# Design review: a minibinder against a DUF305 domain-containing protein

The target was a DUF305 domain-containing protein from Betaproteobacteria.

Target sequence: MAPMHKGTAGPHDMKASMMMGMDGMQKMPMSGDTDKDFAMMMKLHHQQALNMAELELANGKSAEMKAMARQIIAAQKKEIAQFDKWLAKQK

Starting binder sequence: SARRIFLLRVDREATERILASGSPSEEAARRFIYDVIDEQPDLRKLFRAAAAESGEDPETIVEMVLEGLSWILAFLRRQARAAS

Predicted structure:
Amino acid sequence: MAPMHKGTAGPHDMKASMMMGMDGMQKMPMSGDTDKDFAMMMKLHHQQALNMAELELANGKSAEMKAMARQIIAAQKKEIAQFDKWLAKQK
Amino acid sequence: SARRIFLLRVDREATERILASGSPSEEAARRFIYDVIDEQPDLRKLFRAAAAESGEDPETIVEMVLEGLSWILAFLRRQARAAS
């Protein structure tokens, strides 16, 4: 699915991005394994945070805020990779 | 924007506290959001900048954070039902 709100910045873009992430997470099937379900939910949450931070880089006007967005992106990608690595080891 | 960064920062910090607490309560989650803001001077500055930038009252900004955290509350509620 292509990212929504490409090239658009505003309050509705942020709320819409958050609501899309919440809908997907609420519909995600639960495996019944608490650790797997937690990792999957946290990964999805981090992916939504990346989308919001990328919007700041694309549409933000403040160099300071863009620098903070880059730091957030790096941290979230690292954590997503950690969750992916752990999930790959599970049956 | 200061608002965008504020939402991202507080969401992350509050998520960690809510998960550690295990509570699906909206009232507890709102308290965690205020605690995160009050404990960190840089977040207090971002909070004020976000409010000024958007023209929103502080409670509206906190409610936006809470809406972004509804997924964790739903997850905790599902876990509680599965355990009962």

All structures and binding effects described here were computed, and none was measured.

## Step 1: L7V/W71M

Binder L7 had no steady contact, while binder W71 lay against target M25, M41, M42 and H45, hydrogen-bonding to the histidine. Once L7V/W71M was introduced, the design became a far tighter predicted binder and the current lead.

The pose shifted, with V7 meeting target M14 and M52, and M71 settling among target G21, M25, L44 and H45. Flexible methionine may have suited this surface better than a rigid ring, though neither edit was tested alone.

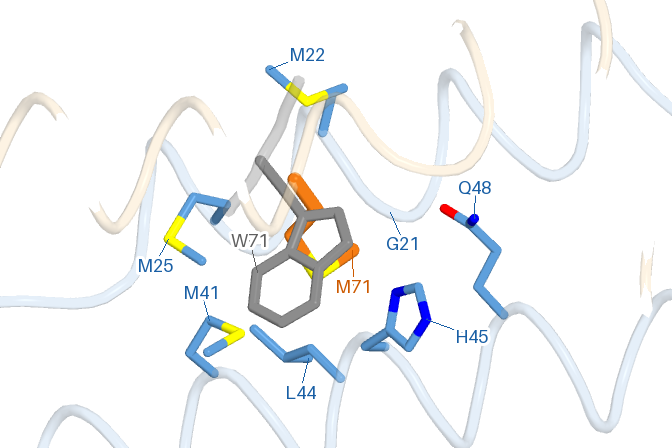
W71M beside target M25, L44 and H45, with the old side chain gray, the new one orange and target residues blue. These views use one predicted model apiece and draw its polar contacts as dashes; the text counts only contacts that most of the models share.

## Step 2: R4V/E67Y/G68T/R78V

Binder R4 touched target M14, M52 and L55 and formed a salt bridge with E56. Binder E67 and G68 grazed target M18, and R78 rested on target M30. Next to the current lead, this variant was predicted to bind worse.

In a shifted pose, Y67 and T68 lay against target M18, but V4 only brushed the target and V78 had no steady contact. Those losses may have outweighed the gains.

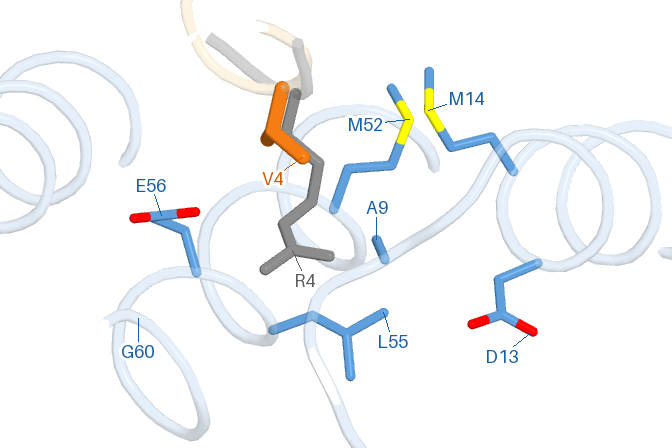
R4V near target M14, L55 and E56.

## Step 3: D11Y/R12Y

On helix 1, D11 hydrogen-bonded to target H45, and R12 formed a salt bridge with target E79. The effect of D11Y/R12Y was a large drop in computed affinity.

The variant could not be placed reliably. Losing the salt bridge may have contributed, but the paired edits left that uncertain.

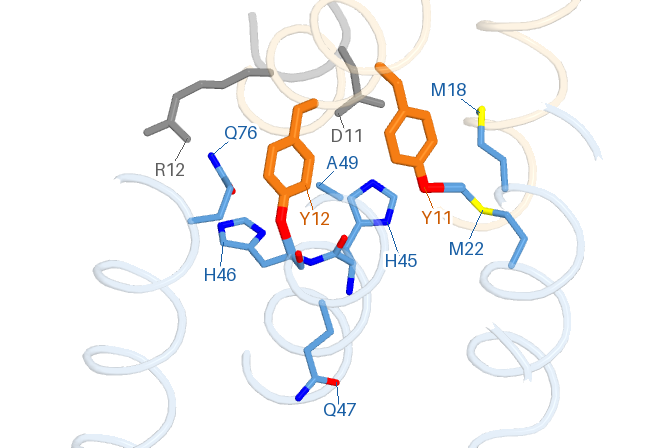
D11Y/R12Y with target H45, H46 and Q76.

## Step 4: F75I/A82W

On helix 4, F75 sat among target M25, D37, F38 and M41, while binder A82 had no lasting contact. The F75I/A82W variant showed much poorer predicted binding.

No dependable pose emerged. Isoleucine may have covered too little of the ring's patch, although A82W could also have contributed.

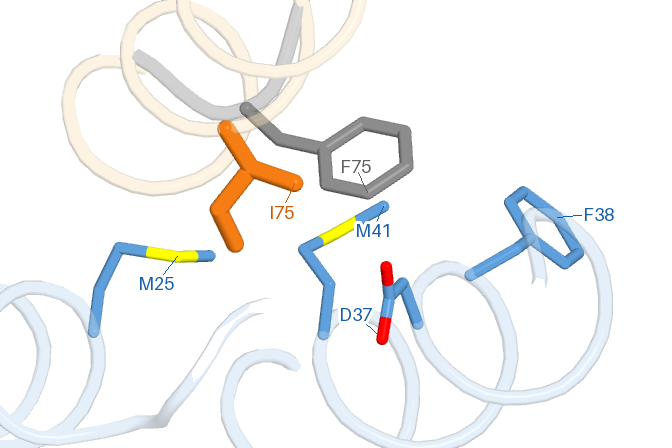
F75I overlaid on the earlier pose, with target M25, D37, F38 and M41.

## Step 5: G68A

Binder G68 lightly touched target M18, H45 and Q48. According to the prediction, the G68A variant bound far worse than the current lead.

Its placement was uncertain, and the contacts did not explain why one methyl group cost so much in this background.

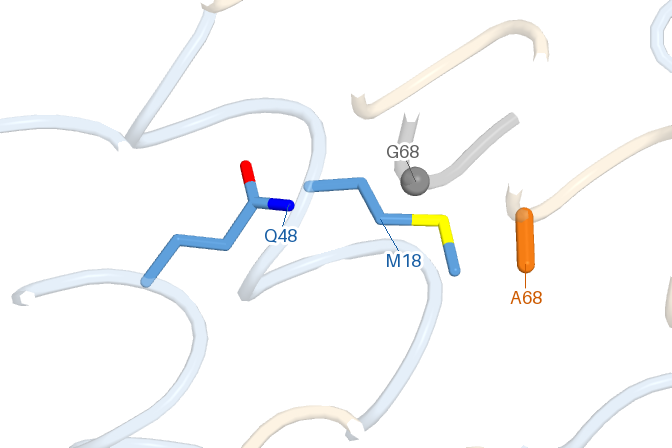
G68A overlaid on the earlier pose, with target M18 and Q48.

## Step 6: I72V

Binder I72, on helix 4, leaned on target M41 and H45. The computed verdict on I72V was an improved binder, which became the current lead.

V72 kept only target H45. Elsewhere, binder R3 gained target M14 and binder R4 lost target M52. The smaller side chain may have let the helices settle more comfortably.

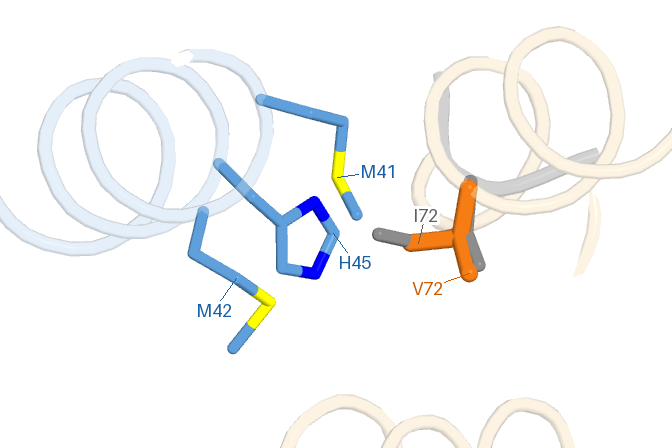
I72V beside target M41, M42 and H45.

## Step 7: V7A/D11F/Q40T/M71W

Binder V7 touched target M14, D11 bonded to target H45, and Q40 sat in a binder loop without steady contact. Binder M71 nestled among target G21, M25, L44, H45 and Q48. With these four edits, the design became a far weaker predicted binder.

There was no trustworthy pose. The edits replaced both residues introduced in step 1, but no single cause could be identified.

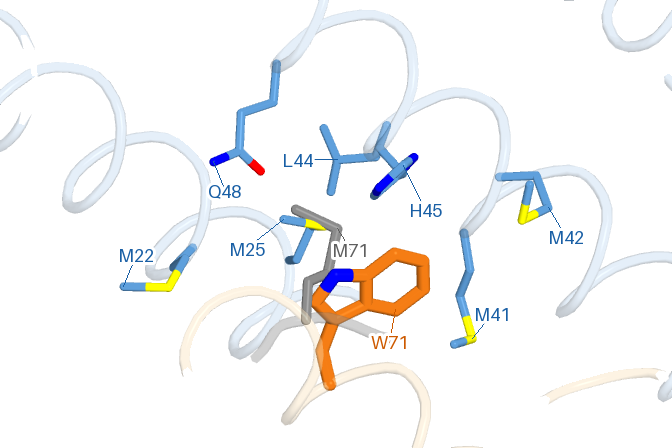
M71W among target M25, L44, H45 and Q48.

## Step 8: R4E/I5L

Binder R4 formed salt bridges with target D13 and E56, while I5 rested on target M65, M68 and A69. Compared with the current lead, R4E/I5L was modelled as binding far worse.

The complex could not be modelled with confidence. Repulsion between the new glutamate and the target's two acids was a plausible cause, with the role of I5L unresolved.

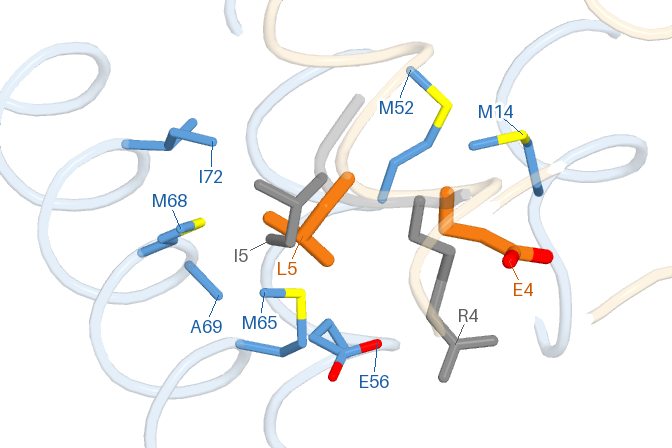
R4E/I5L with target E56, M65, M68 and A69.

## Step 9: S1K/R3N/L8M/F75Y

The backbone of binder S1 bonded to target E56, and R3 touched target P11 and M14. Binder L8 sat among target A49, M52, A53 and I72, and F75 covered the patch around target F38. This variant showed much poorer computed binding.

It found no reliable pose. Disturbing two hydrophobic anchors together may have been responsible.

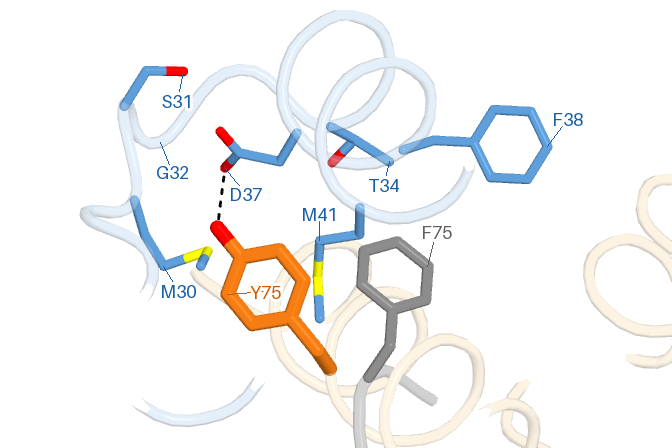
F75Y near target M30, D37, F38 and M41.

## Step 10: R3A/R4I

Binder R3 lay on target P11 and M14, while R4 combined its salt bridges with packing against target M14, L55 and E56. According to the prediction, R3A/R4I bound about as well as the current lead, which was retained.

A3 only skimmed target M14, but I4 preserved the packing and added target A9. This suggested that hydrophobic contact could stand in for the salt bridges.

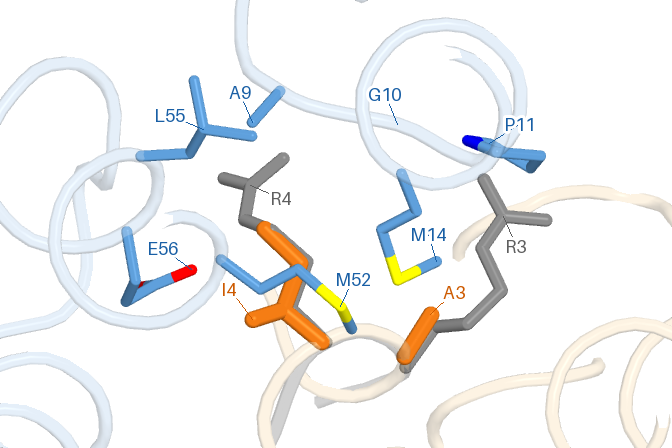
R3A/R4I beside target P11, M14, L55 and E56.

## Step 11: I5V/D11N

Binder I5 contacted target M65, M68 and A69, and binder D11 hydrogen-bonded to target H45. The predicted verdict on I5V/D11N was a severely impaired binder.

V5 no longer reached target A69, and N11 lost the hydrogen bond, merely grazing target Q48. Binder L19 also left target F38. Either edit could have loosened helix 1.

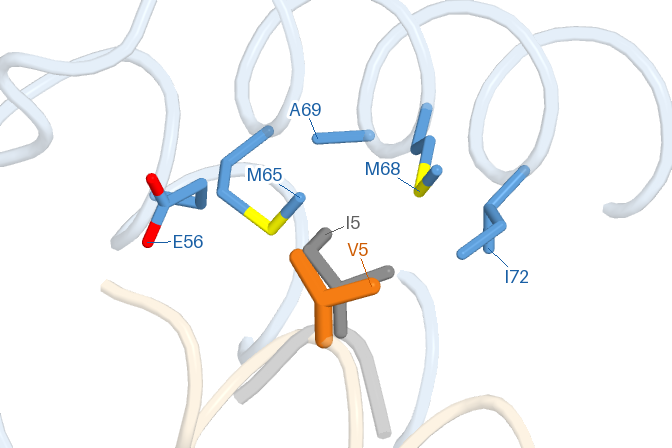
I5V facing target M65, M68 and A69.

## Step 12: R4I/S54T/E67M/G68A

Binder R4 paired with target D13 and E56, while S54, on helix 3, made no steady contact. Binder E67 touched target M18, and G68 made a backbone hydrogen bond to target Q48. Once these edits were introduced, the design became a tighter predicted binder and the current lead.

I4 lay against target M14, L55 and E56, and T54 stayed out of contact. M67 spanned target K15 and M18, while A68 kept the backbone bond and met target M18. Added hydrophobic packing probably helped, though no edit could be credited alone. G68A, damaging in step 5, was tolerated in this new context.

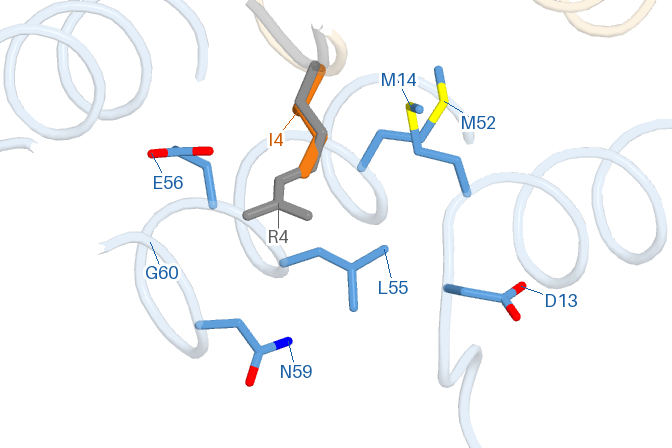
R4I with target D13, M14, L55 and E56.

## Step 13: R3W

Binder R3 rested on target M14. Beside the current lead, the R3W variant was expected to bind far worse.

W3 touched target G10, P11 and M14, but binder I4 and V7 both lost that methionine. The bulky ring may have displaced more useful packing by its neighbors.

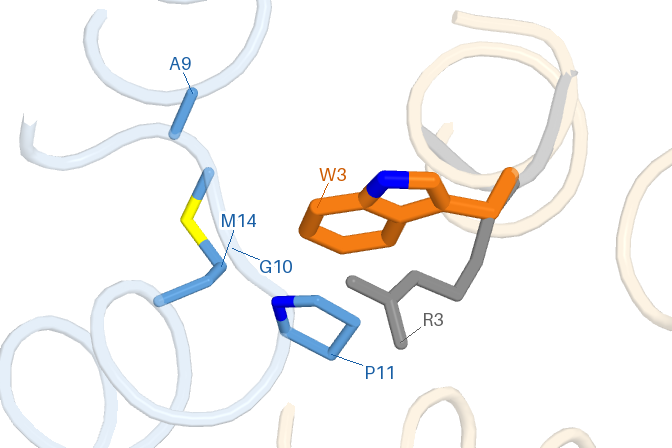
R3W near target G10, P11 and M14.

## Step 14: F75I

Binder F75 was surrounded by target M25, M28, M30, D37, F38 and M41. The effect of F75I alone was sharply lower predicted affinity.

I75 gained target M42 but lost M28, M30 and D37, and the hydrogen bonds from binder T15 and A68 disappeared. The broad ring apparently filled this pocket in a way isoleucine could not.

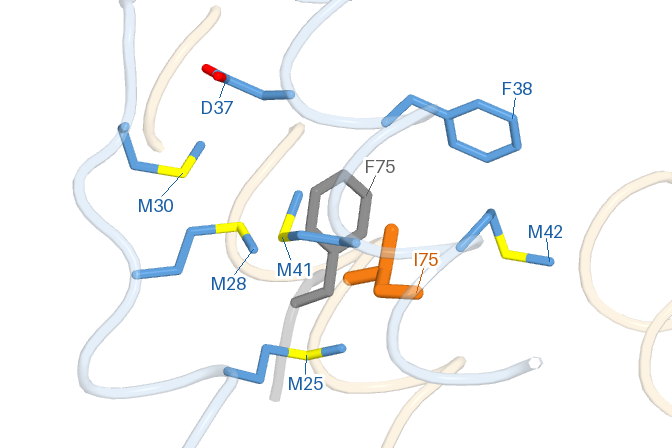
F75I among target M25, M28, M30, F38 and M41.

## Step 15: M67I

Binder M67 lay across target K15 and M18. The M67I variant showed much poorer modelled binding.

I67 kept only target M18, and binder M64 also lost target K15. The shorter, branched side chain probably lacked the reach to cover both residues.

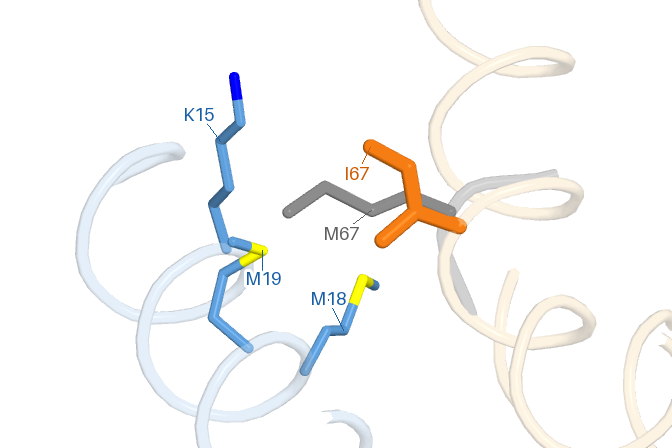
M67I beside target K15, M18 and M19.

## Step 16: D11Y

Binder D11 touched and hydrogen-bonded to target H45. According to the prediction, D11Y bound much like the current lead, and it was not carried forward.

Y11 bonded to target Q48 and the H45 backbone and reached target A49 and M52. Contacts lost by binder L19, L46 and M64 may have offset those gains. This tolerance pointed to R12Y as the likelier problem in step 3, although the background differed.

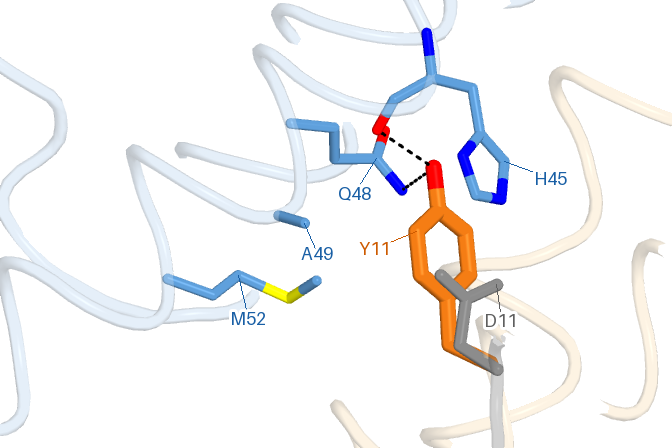
D11Y with target H45, Q48, A49 and M52.

## Step 17: S1R/I4N

Binder S1 made a backbone bond to target E56, and I4 covered target M14, L55 and E56. The computed verdict on S1R/I4N was a greatly impaired binder.

No credible pose was found. Small, polar asparagine probably suited this patch poorly, though S1R may have shared the blame.

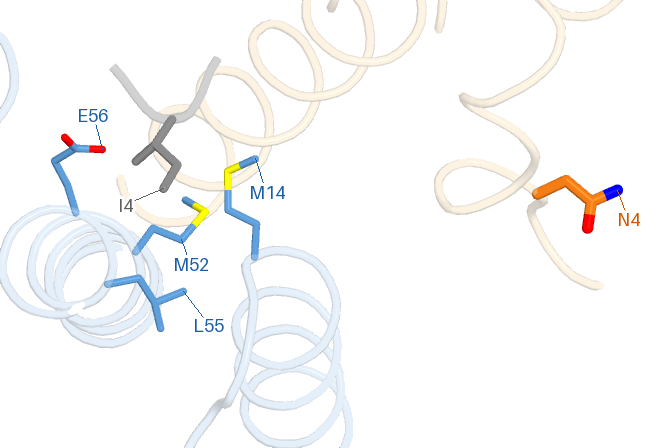
I4N overlaid on the earlier pose, with target M14, L55 and E56.

## What the predictions favored

The best design came from step 12 and carried R4I/L7V/S54T/E67M/G68A/W71M/I72V. It had a confidently modelled interface and was predicted to bind far better than the start.

Final binder sequence: SARIIFVLRVDREATERILASGSPSEEAARRFIYDVIDEQPDLRKLFRAAAAETGEDPETIVEMVLMALSMVLAFLRRQARAAS

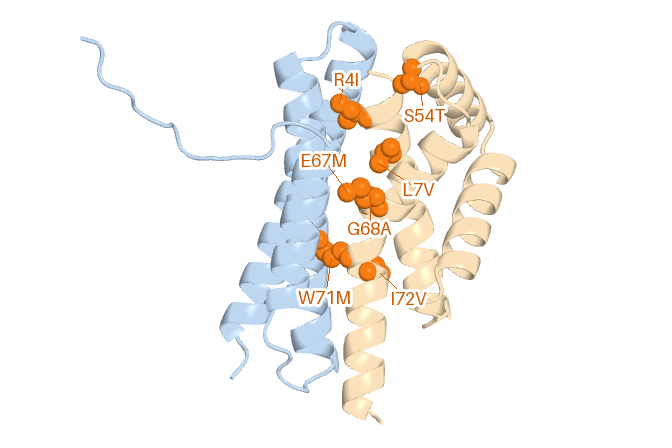
The final complex, with the target pale blue, the binder pale orange and side chains differing from the start as orange spheres.

The predictions favored closely fitted hydrophobic side chains from two binder helices against this methionine-rich target. On helix 1, I4 and V7 covered target M14, I5 met target M65, M68 and A69, and binder L8 sat by target A49 and M52. On helix 4, the preferred combination was long, flexible methionines at 67 and 71, a compact valine at 72, and phenylalanine at 75 in the pocket around target F38.

Polar contacts completed the interface, with binder D11 and T15 bonding to target H45 and R12 pairing with target E79. Binder position 11 also accepted tyrosine, and position 4 accommodated arginine or isoleucine.

The clearest things to avoid in the binder were tryptophan at 3 and isoleucine at 67 or 75, while alanine at 68 depended on context. Valine, glutamate or asparagine at 4 and the loss of R12 also appeared unfavorable, but were tested only alongside other edits.